# Fitting a minibinder to an ester cyclase

How can a small protein grip a surface that is both oily and charged? This site on an ester cyclase is built largely from strands, where hydrophobic side chains lie among amides and acids. A binder has to cover the nonpolar patches without crowding them or leaving polar groups short of partners.

Target sequence: MTDRETTIRIAEQMDEFWNERNLALAEEFIAEEFVGHMIGDDDLHGRDEYTAWAEGVAAMFPDFELEFEPMFVEDELLCGQWTLTGTHEGLLPDLGIEPTGKEVEFSGLFIDRLADGRVVEMWHQIDYLTLMQQLGAISE

Starting minibinder, 76 residues: MKKYSFEEIDEMVSEVGELLEKGELVEAATLFMAIATLARANNPISAYYDKEEKSFVLNVYDLETGEIEEFRAKAN

In silico complex, binder last:
């Protein structure tokens, strides 16, 4: 069971890791045996792949910022929604979309399972519909 | 991999709504993500939380019609 102070610390470290690009923090809040279930993509394994994921997002949207709201906490689970704002300036390899230069605002859902003060497992989904509509890849 | 009917998806998503109605937010989020995983053959292209409605929203893409079907899990 993870206490409230530890859950808050992990959420703050996640915010700093992503929004301030403090990638070394993965050693503190991501478990060595981490598994990320990226629905529609390959799983992520370990801290290095979690960090590479963040590097990939920064390559696609170099100016990105994330808002983590809402968040729901119970027992060992931290669930939430992120909303990304940014400018599409890099290849979207999963969708095969070359940079459009368009501003984006889209969201995704995550469930983090916490153990020993770290994220040990994550389930993650993206609102690809909103993203593709904003980029003009599909019509309304 | 099983492709579900829209009635089957709607029934599964309505169970998330029941959990939201009880205030069981983490259980609702967990079930919602499990539904999206189970229904991956239905091409879920969007999953998010609507903060104004306090509802989970799943969109699937129907390859036969080219249309998007929306499912909302909300407390009533």
């Amino acid at each position: 069971m993870t206490d409230r102070e530890t859950t808050i610390r992990i959420a703050e470290q996640m915010d700093e890791f992503w929004n301030e690009r403090n990638l070394a923090l993965a050693e503190e809040f991501i478990a060595e045996e981490f598994v990320g279930h990226m629905i529609g993509d390959d799983d992520l394994h370990g801290r290095d792949e979690y960090t590479a994921w963040a590097e990939g997002v920064a390559a696609m949207f170099p100016d990105f910022e994330l808002e983590f709201e809402p968040m729901f906490v119970e027992d060992e689970l931290l669930c939430g929604q992120w909303t990304l704002t940014g400018t599409h300036e890099g290849l979207l390899p999963d969708l095969g979309i070359e940079p459009t230069g368009k501003e984006v605002e889209f969201s995704g859902l995550f469930i983090d399972r916490l153990a020993d003060g770290r994220v040990v497992e994550m389930w993650h989904q993206i609102d690809y519909l909103t993203l593709m509509q904003q980029l003009g890849a599909i019509s309304e | 991999m099983k492709k579900y009917s829209f009635e089957e998806i709607d029934e599964m998503v309505s169970e998330v709504g029941e959990l939201l109605e009880k205030g069981e937010l983490v259980e609702a989020a967990t079930l919602f993500m499990a539904i999206a995983t189970l229904a991956r053959a239905n091409n879920p292209i969007s999953a998010y939380y609507d903060k104004e409605e306090k509802s989970f929203v799943l969109n699937v893409y129907d390859l036969e019609t080219g249309e998007i079907e929306e499912f909302r899990a909300k407390a009533n």

All structures and outcomes here are computed, so every statement about binding is a prediction from a modelled interface, not a measurement. Each candidate carries one or more substitutions in the binder and is compared with the reference, the best design up to that point.

## 1. What does Y48I do in the binder's first strand?

Result: The substitution is predicted to strengthen binding. Tyrosine and isoleucine both rest against target Asp127, so the contacts do not explain the gain. A β-branched residue may simply suit the strand better. Y48I is carried forward.

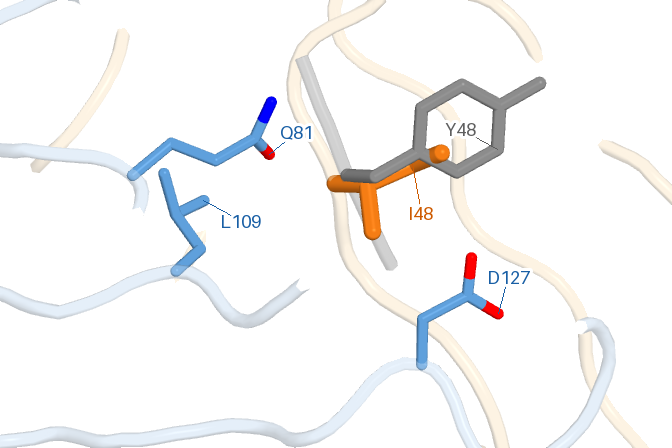
Y48I near target Gln81, Leu109 and Asp127, with the old side chain gray, the new one orange and target residues blue. Here and below, any dashes link polar atoms that lie close in one sampled model; a bond that most other predictions lack is treated as absent in the text.

## 2. How does M33N fare in the second helix?

Result: The modelled interface improves. Methionine lies across target Ile39, Leu109, Ile111, Trp123, His124 and Gln125. Asparagine touches only Ile111 and Gln125, but hydrogen-bonds to the latter through both its side chain and its backbone.

Binder Thr37 also gains a bond to that glutamine, while binder Ile45 loses its backbone bond to target Tyr128. Satisfying the glutamine's amide plausibly outweighs the lost contacts. M33N joins the reference.

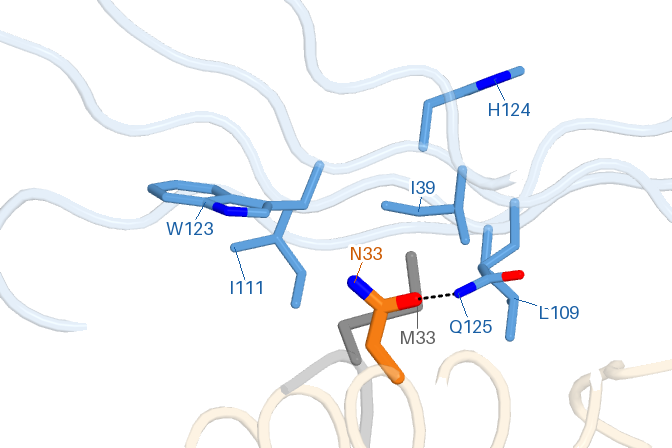
M33N with target Ile39, Leu109, Ile111, Trp123, His124 and Gln125.

## 3. What follows from T30V + P44Y + F56N, spread over helix, loop and strand?

Result: Predicted binding weakens sharply, and the candidate has no reliable docked position. The original residues only graze the target: Thr30 at Leu77 and Ile111, Pro44 at Leu129 and Met132, and Phe56 at Phe72. Losing a rigid proline or a large hydrophobic ring could disturb the binder's own fold, but no single substitution can be blamed.

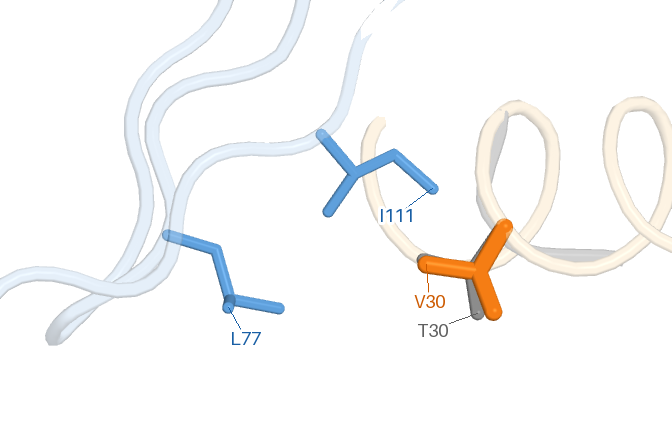
T30V beside target Leu77 and Ile111.

## 4. What happens with A47I in the first strand?

Result: The modelled interface deteriorates greatly. Alanine only brushes target Leu109 and Asp127, whereas isoleucine presses against Leu109 and Gln125. Meanwhile, binder Ala29, Phe32 and Arg40 lose their hold on target Cys79, Leu109 and Ile39, respectively. The added bulk may wedge the helix away.

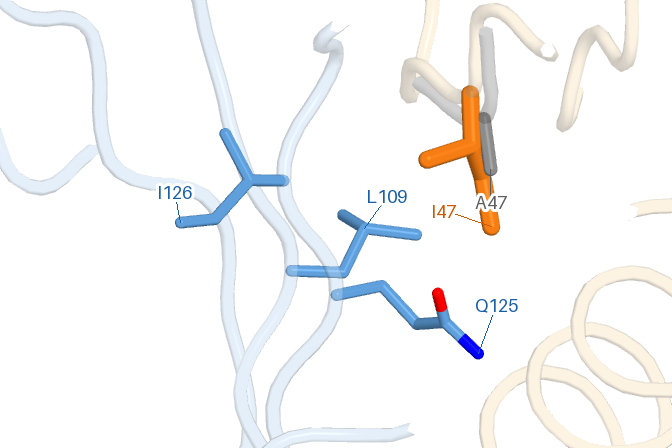
A47I with target Leu109, Gln125 and Ile126.

## 5. How does V26I + F32E + Y49H affect the second helix and first strand?

Result: Binding is predicted to be much weaker, with no dependable binding geometry. In the reference, Val26 nestles among target Phe72, Val73, Glu74, Leu77 and Cys79. Binder Phe32 covers target Leu109, and binder Tyr49 lies on target Pro70 and Phe72. Placing an acid against leucine is a plausible liability, though all three contact points change together.

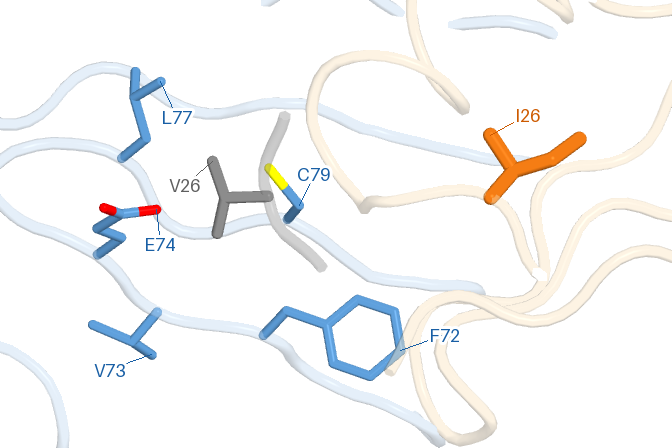
V26I laid onto the earlier design's pose, with target Phe72, Val73, Glu74, Leu77 and Cys79.

## 6. What comes of A29L + I48Y + Y61I, across the helix and two strands?

Result: This candidate is predicted to weaken binding markedly. Leu29 extends alanine's contact with target Cys79 to Leu109 and Ile111, and the restored Tyr48 still touches target Asp127. Ile61, however, loses tyrosine's contacts with target Leu129 and Ile138, and two hydrogen bonds to target Gln125 disappear. The candidate also undoes a favorable substitution, so the effect of Leu29 itself is unknown.

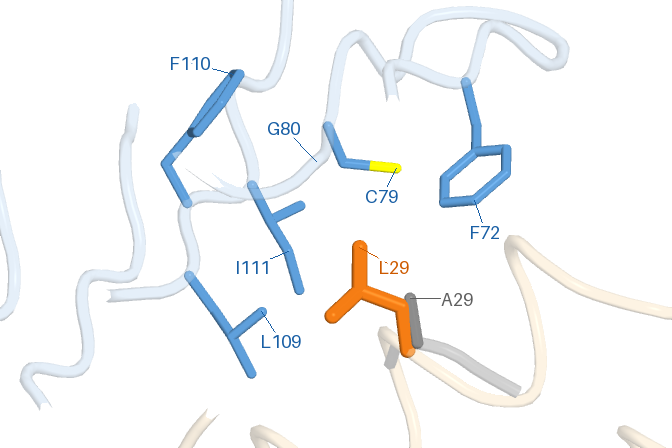
A29L with target Phe72, Cys79, Gly80, Leu109, Phe110 and Ile111.

## 7. What does V26L do in the second helix?

Result: A large deterioration of the modelled interface follows. Valine fits against target Phe72, Val73, Glu74, Leu77 and Cys79, but leucine keeps only Leu77. Binder Arg40 also loses its hydrogen bonds to target Gln125 and Ile126. Both side chains are hydrophobic, which suggests that leucine's length and branching fit poorly and shift the binder.

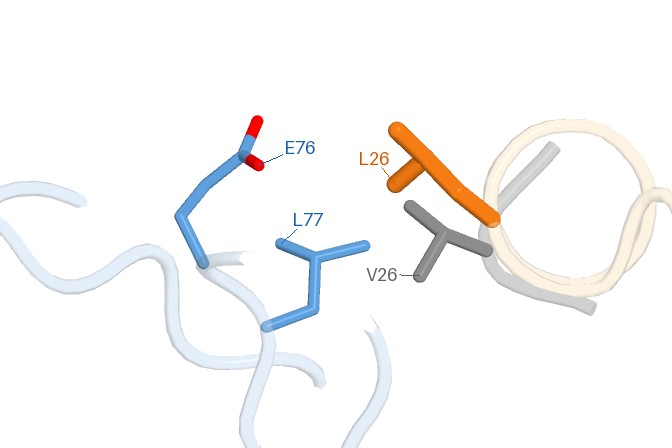
V26L with the old binder laid onto the new pose, beside target Glu76 and Leu77.

## 8. How does the helix respond to V26A + F32L + N33E?

Result: Predicted binding falls steeply. Ala26 retains only target Phe72 and Glu74, and Leu32 scarcely reaches target Leu109. Glu33 gives up asparagine's bonds to target Gln125 and sits against the nonpolar Leu109, Ile111 and Trp123. Thinner packing and a poorly solvated charge could both contribute.

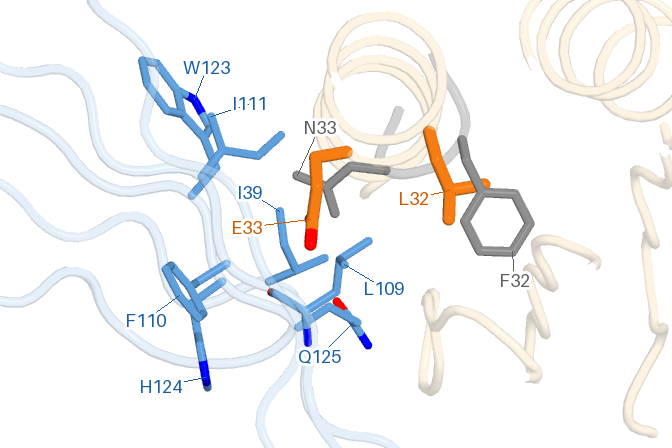
N33E and F32L with target Ile39, Leu109, Ile111, Trp123 and Gln125.

## 9. What is the effect of R40N, further along the helix?

Result: The modelled interface deteriorates. Both residues touch target Ile39, but only arginine hydrogen-bonds to target Gln125 and the backbone of Ile126. Asparagine is probably too short to reach those partners.

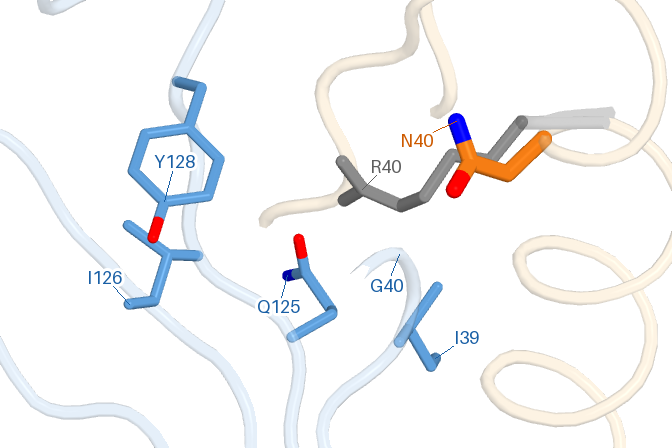
R40N with target Ile39, Gly40, Gln125, Ile126 and Tyr128.

## 10. How does S46T fare in the first strand?

Result: The substitution is predicted to weaken binding greatly. Threonine keeps serine's hydrogen bond to target Asp127 and its contact with Leu129, and adds packing against Asp127. The extra methyl group might crowd the acid, but the contacts offer no clear explanation for so large a loss.

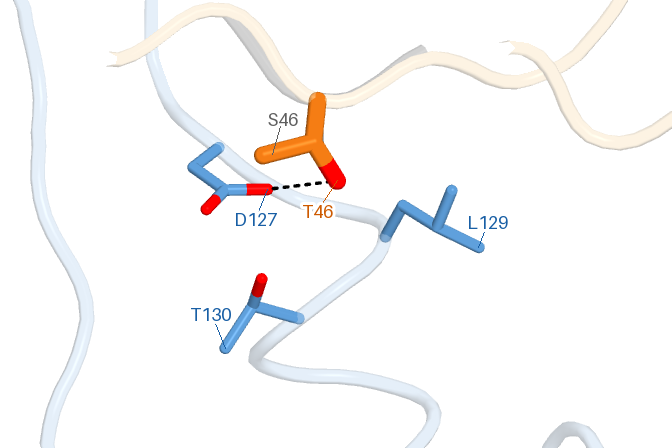
S46T with target Asp127, Leu129 and Thr130.

## 11. What does F32D do in the second helix?

Result: Predicted binding drops drastically, and the binder cannot be placed with confidence. Phenylalanine covers target Leu109 with a nonpolar ring, while aspartate is short, charged and costly to remove from water. This single substitution supports the suspicion about Glu32 in candidate 5.

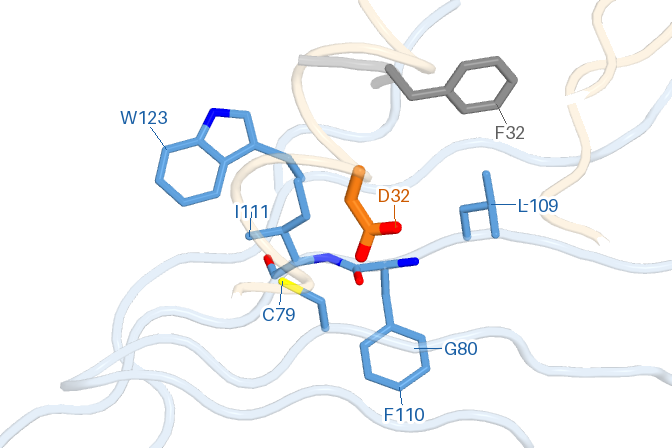
F32D laid onto the earlier design's pose, near target Cys79, Leu109, Ile111 and Trp123.

## 12. What happens with F56R in the second strand?

Result: Binding is expected to be far weaker, again without a trustworthy docked arrangement. Binder Phe56 only skims target Phe72, so lost contact alone seems an insufficient reason. The ring may support the binder's own core, a role that neither arginine nor the asparagine of candidate 3 would readily fill.

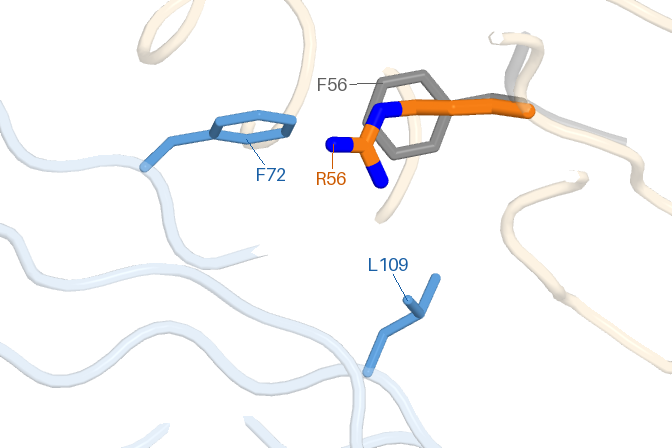
F56R laid onto the earlier design's pose, beside target Phe72 and Leu109.

## 13. How does I48Q affect the first strand?

Result: The modelled interface deteriorates severely. Glutamine replaces isoleucine's packing on target Asp127 with a hydrogen bond, but binder Arg40 loses its bonds to target Gln125 and Ile126. Isoleucine has now outperformed both tyrosine and glutamine, perhaps because it holds the strand in a better shape.

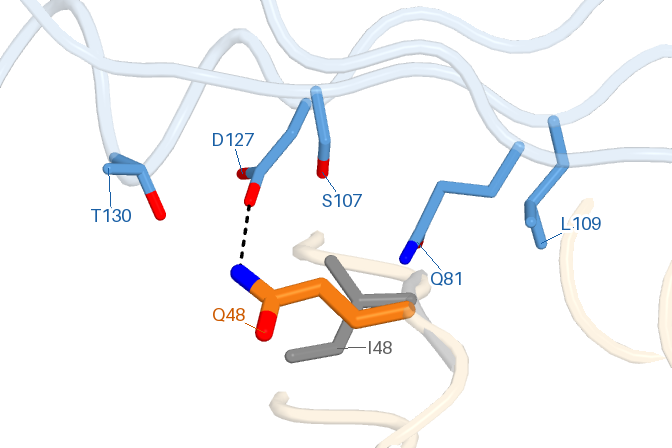
I48Q with target Gln81, Ser107, Leu109, Asp127 and Thr130.

## 14. How does the helix respond to A29F + T30I + N33Y?

Result: The combination is predicted to strengthen binding. Where Ala29 touches only target Cys79, phenylalanine also reaches Phe72, Gly80, Leu109, Phe110 and Ile111. Ile30, like threonine, only grazes target Leu77 and Ile111.

Tyr33 covers target Ile39, Leu109, Ile111, Trp123, His124 and Gln125, as the original methionine does. Its backbone keeps the bond to Gln125, and its hydroxyl finds the backbone of His124. Broad packing with polar anchoring probably outweighs the losses, which include the bond from binder Arg40 to target Gln125. No substitution is isolated, and all three enter the reference.

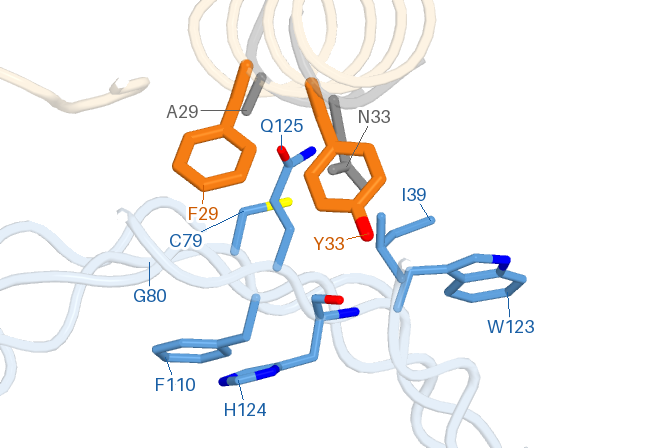
N33Y and A29F with target Ile39, Cys79, Gly80, Phe110, Trp123, His124 and Gln125.

## 15. What does A47I do in this new reference?

Result: Predicted binding weakens substantially. As in candidate 4, isoleucine turns alanine's slight contacts into packing on target Leu109 and Gln125. Binder Arg40 regains its bond to that glutamine, but binder Tyr33 loses touch with the leucine. The same result in two backgrounds suggests that position 47 has little room to spare.

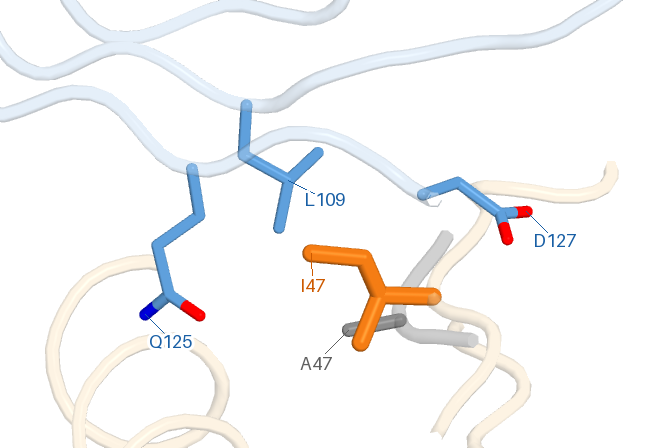
A47I with target Leu109, Gln125 and Asp127.

## 16. What follows from E27D + Y33K + Y61F, in the helix and second strand?

Result: The modelled interface becomes much poorer. Asp27, like glutamate, leaves a negative charge near target Glu74. Lys33 still touches target Leu109, Ile111, Trp123 and His124, but lacks both of tyrosine's hydrogen bonds. Phe61 keeps no consistent contact where tyrosine meets target Leu129 and Ile138. Any of these may contribute.

Binder Ile45 recovers its backbone bond to target Tyr128, as it also does in candidates 6 and 8, without rescuing any of them.

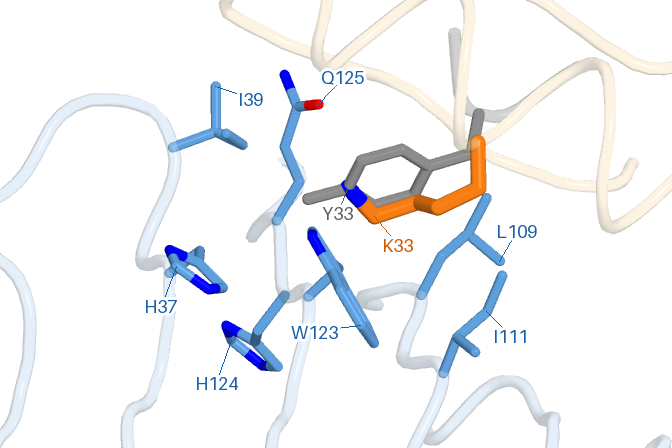
Y33K with target His37, Ile39, Leu109, Ile111, Trp123, His124 and Gln125.

## 17. How does Y33W + R40K + Y49G fare across helix and strand?

Result: Binding is predicted to weaken greatly. Trp33 preserves most of tyrosine's packing but loses the bonds to target His124 and Gln125. Lys40 only brushes target Ile39, on which arginine rests. Gly49 keeps the backbone bond to target Gln81 but has no ring to cover Pro70 and Phe72, and may loosen the strand. Their separate effects cannot be told apart.

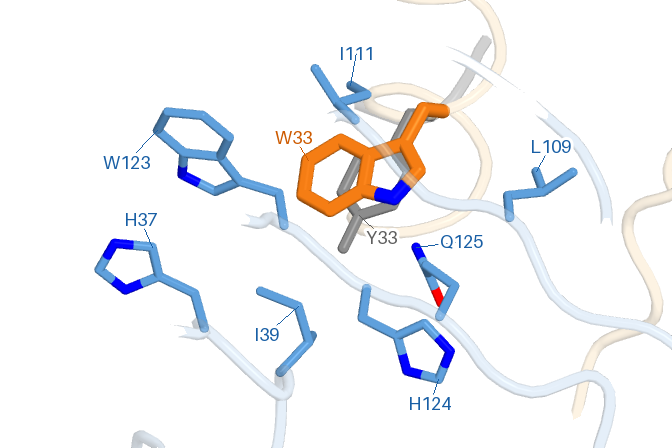
Y33W with target His37, Ile39, Leu109, Ile111, Trp123, His124 and Gln125.

## 18. What does K51R do in the loop after the first strand?

Result: Predicted binding is essentially unchanged. Lysine forms salt bridges with target Glu67 and Glu69, while arginine keeps the first and still lies against Glu69. Either positive side chain seems to suit this acidic patch, and the reference retains lysine.

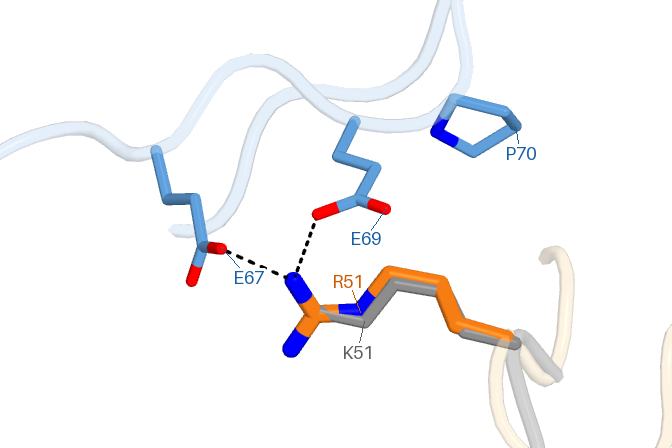
K51R with target Glu67, Glu69 and Pro70.

## What does this target want from a binder?

The best design is candidate 14, which differs from the start by A29F + T30I + M33Y + Y48I. Its interface is modelled with confidence, and it is predicted to bind far more strongly than the starting design.

Final sequence: MKKYSFEEIDEMVSEVGELLEKGELVEAFILFYAIATLARANNPISAIYDKEEKSFVLNVYDLETGEIEEFRAKAN

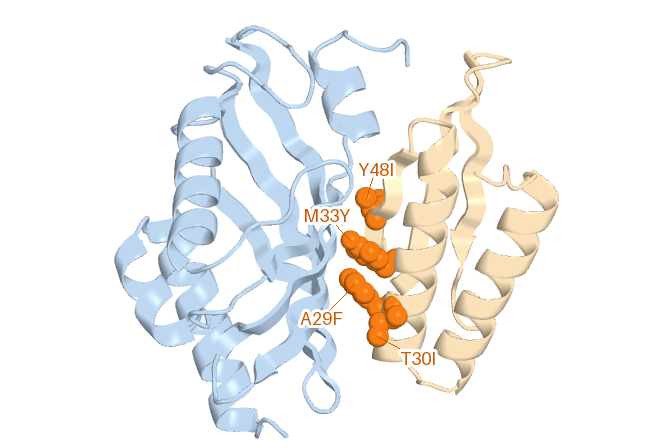
The whole final complex, with the target pale blue, the binder pale orange and side chains that differ from the start shown as orange spheres.

The predictions favor a helix that lays closely fitted hydrophobic side chains across the target's strands. Binder Val26 suits the patch around target Phe72 and Leu77, while binder Phe29 and Phe32 cover the region around target Cys79, Leu109 and Ile111. At position 33, the favored designs hydrogen-bond to target Gln125, and tyrosine combines this with broad packing, although its gain is seen only alongside Phe29 and Ile30. Binder Thr37 bonds to the same glutamine, and arginine is preferred to asparagine at position 40.

Along the binder's first strand, the models favor small residues at Ser46, which bonds to target Asp127, and at Ala47, followed by isoleucine at 48. The best design also keeps Tyr49 against target Pro70 and Phe72, and Tyr61 against target Leu129 and Ile138, though neither is tested alone. Position 51 accepts lysine or arginine opposite the target's glutamates.

The predictions argue against leucine at 26, an acid at 32, extra bulk at 46 or 47, glutamine at 48 and polar replacements for binder Phe56. They favor added contact where it fits without displacing the contacts around it.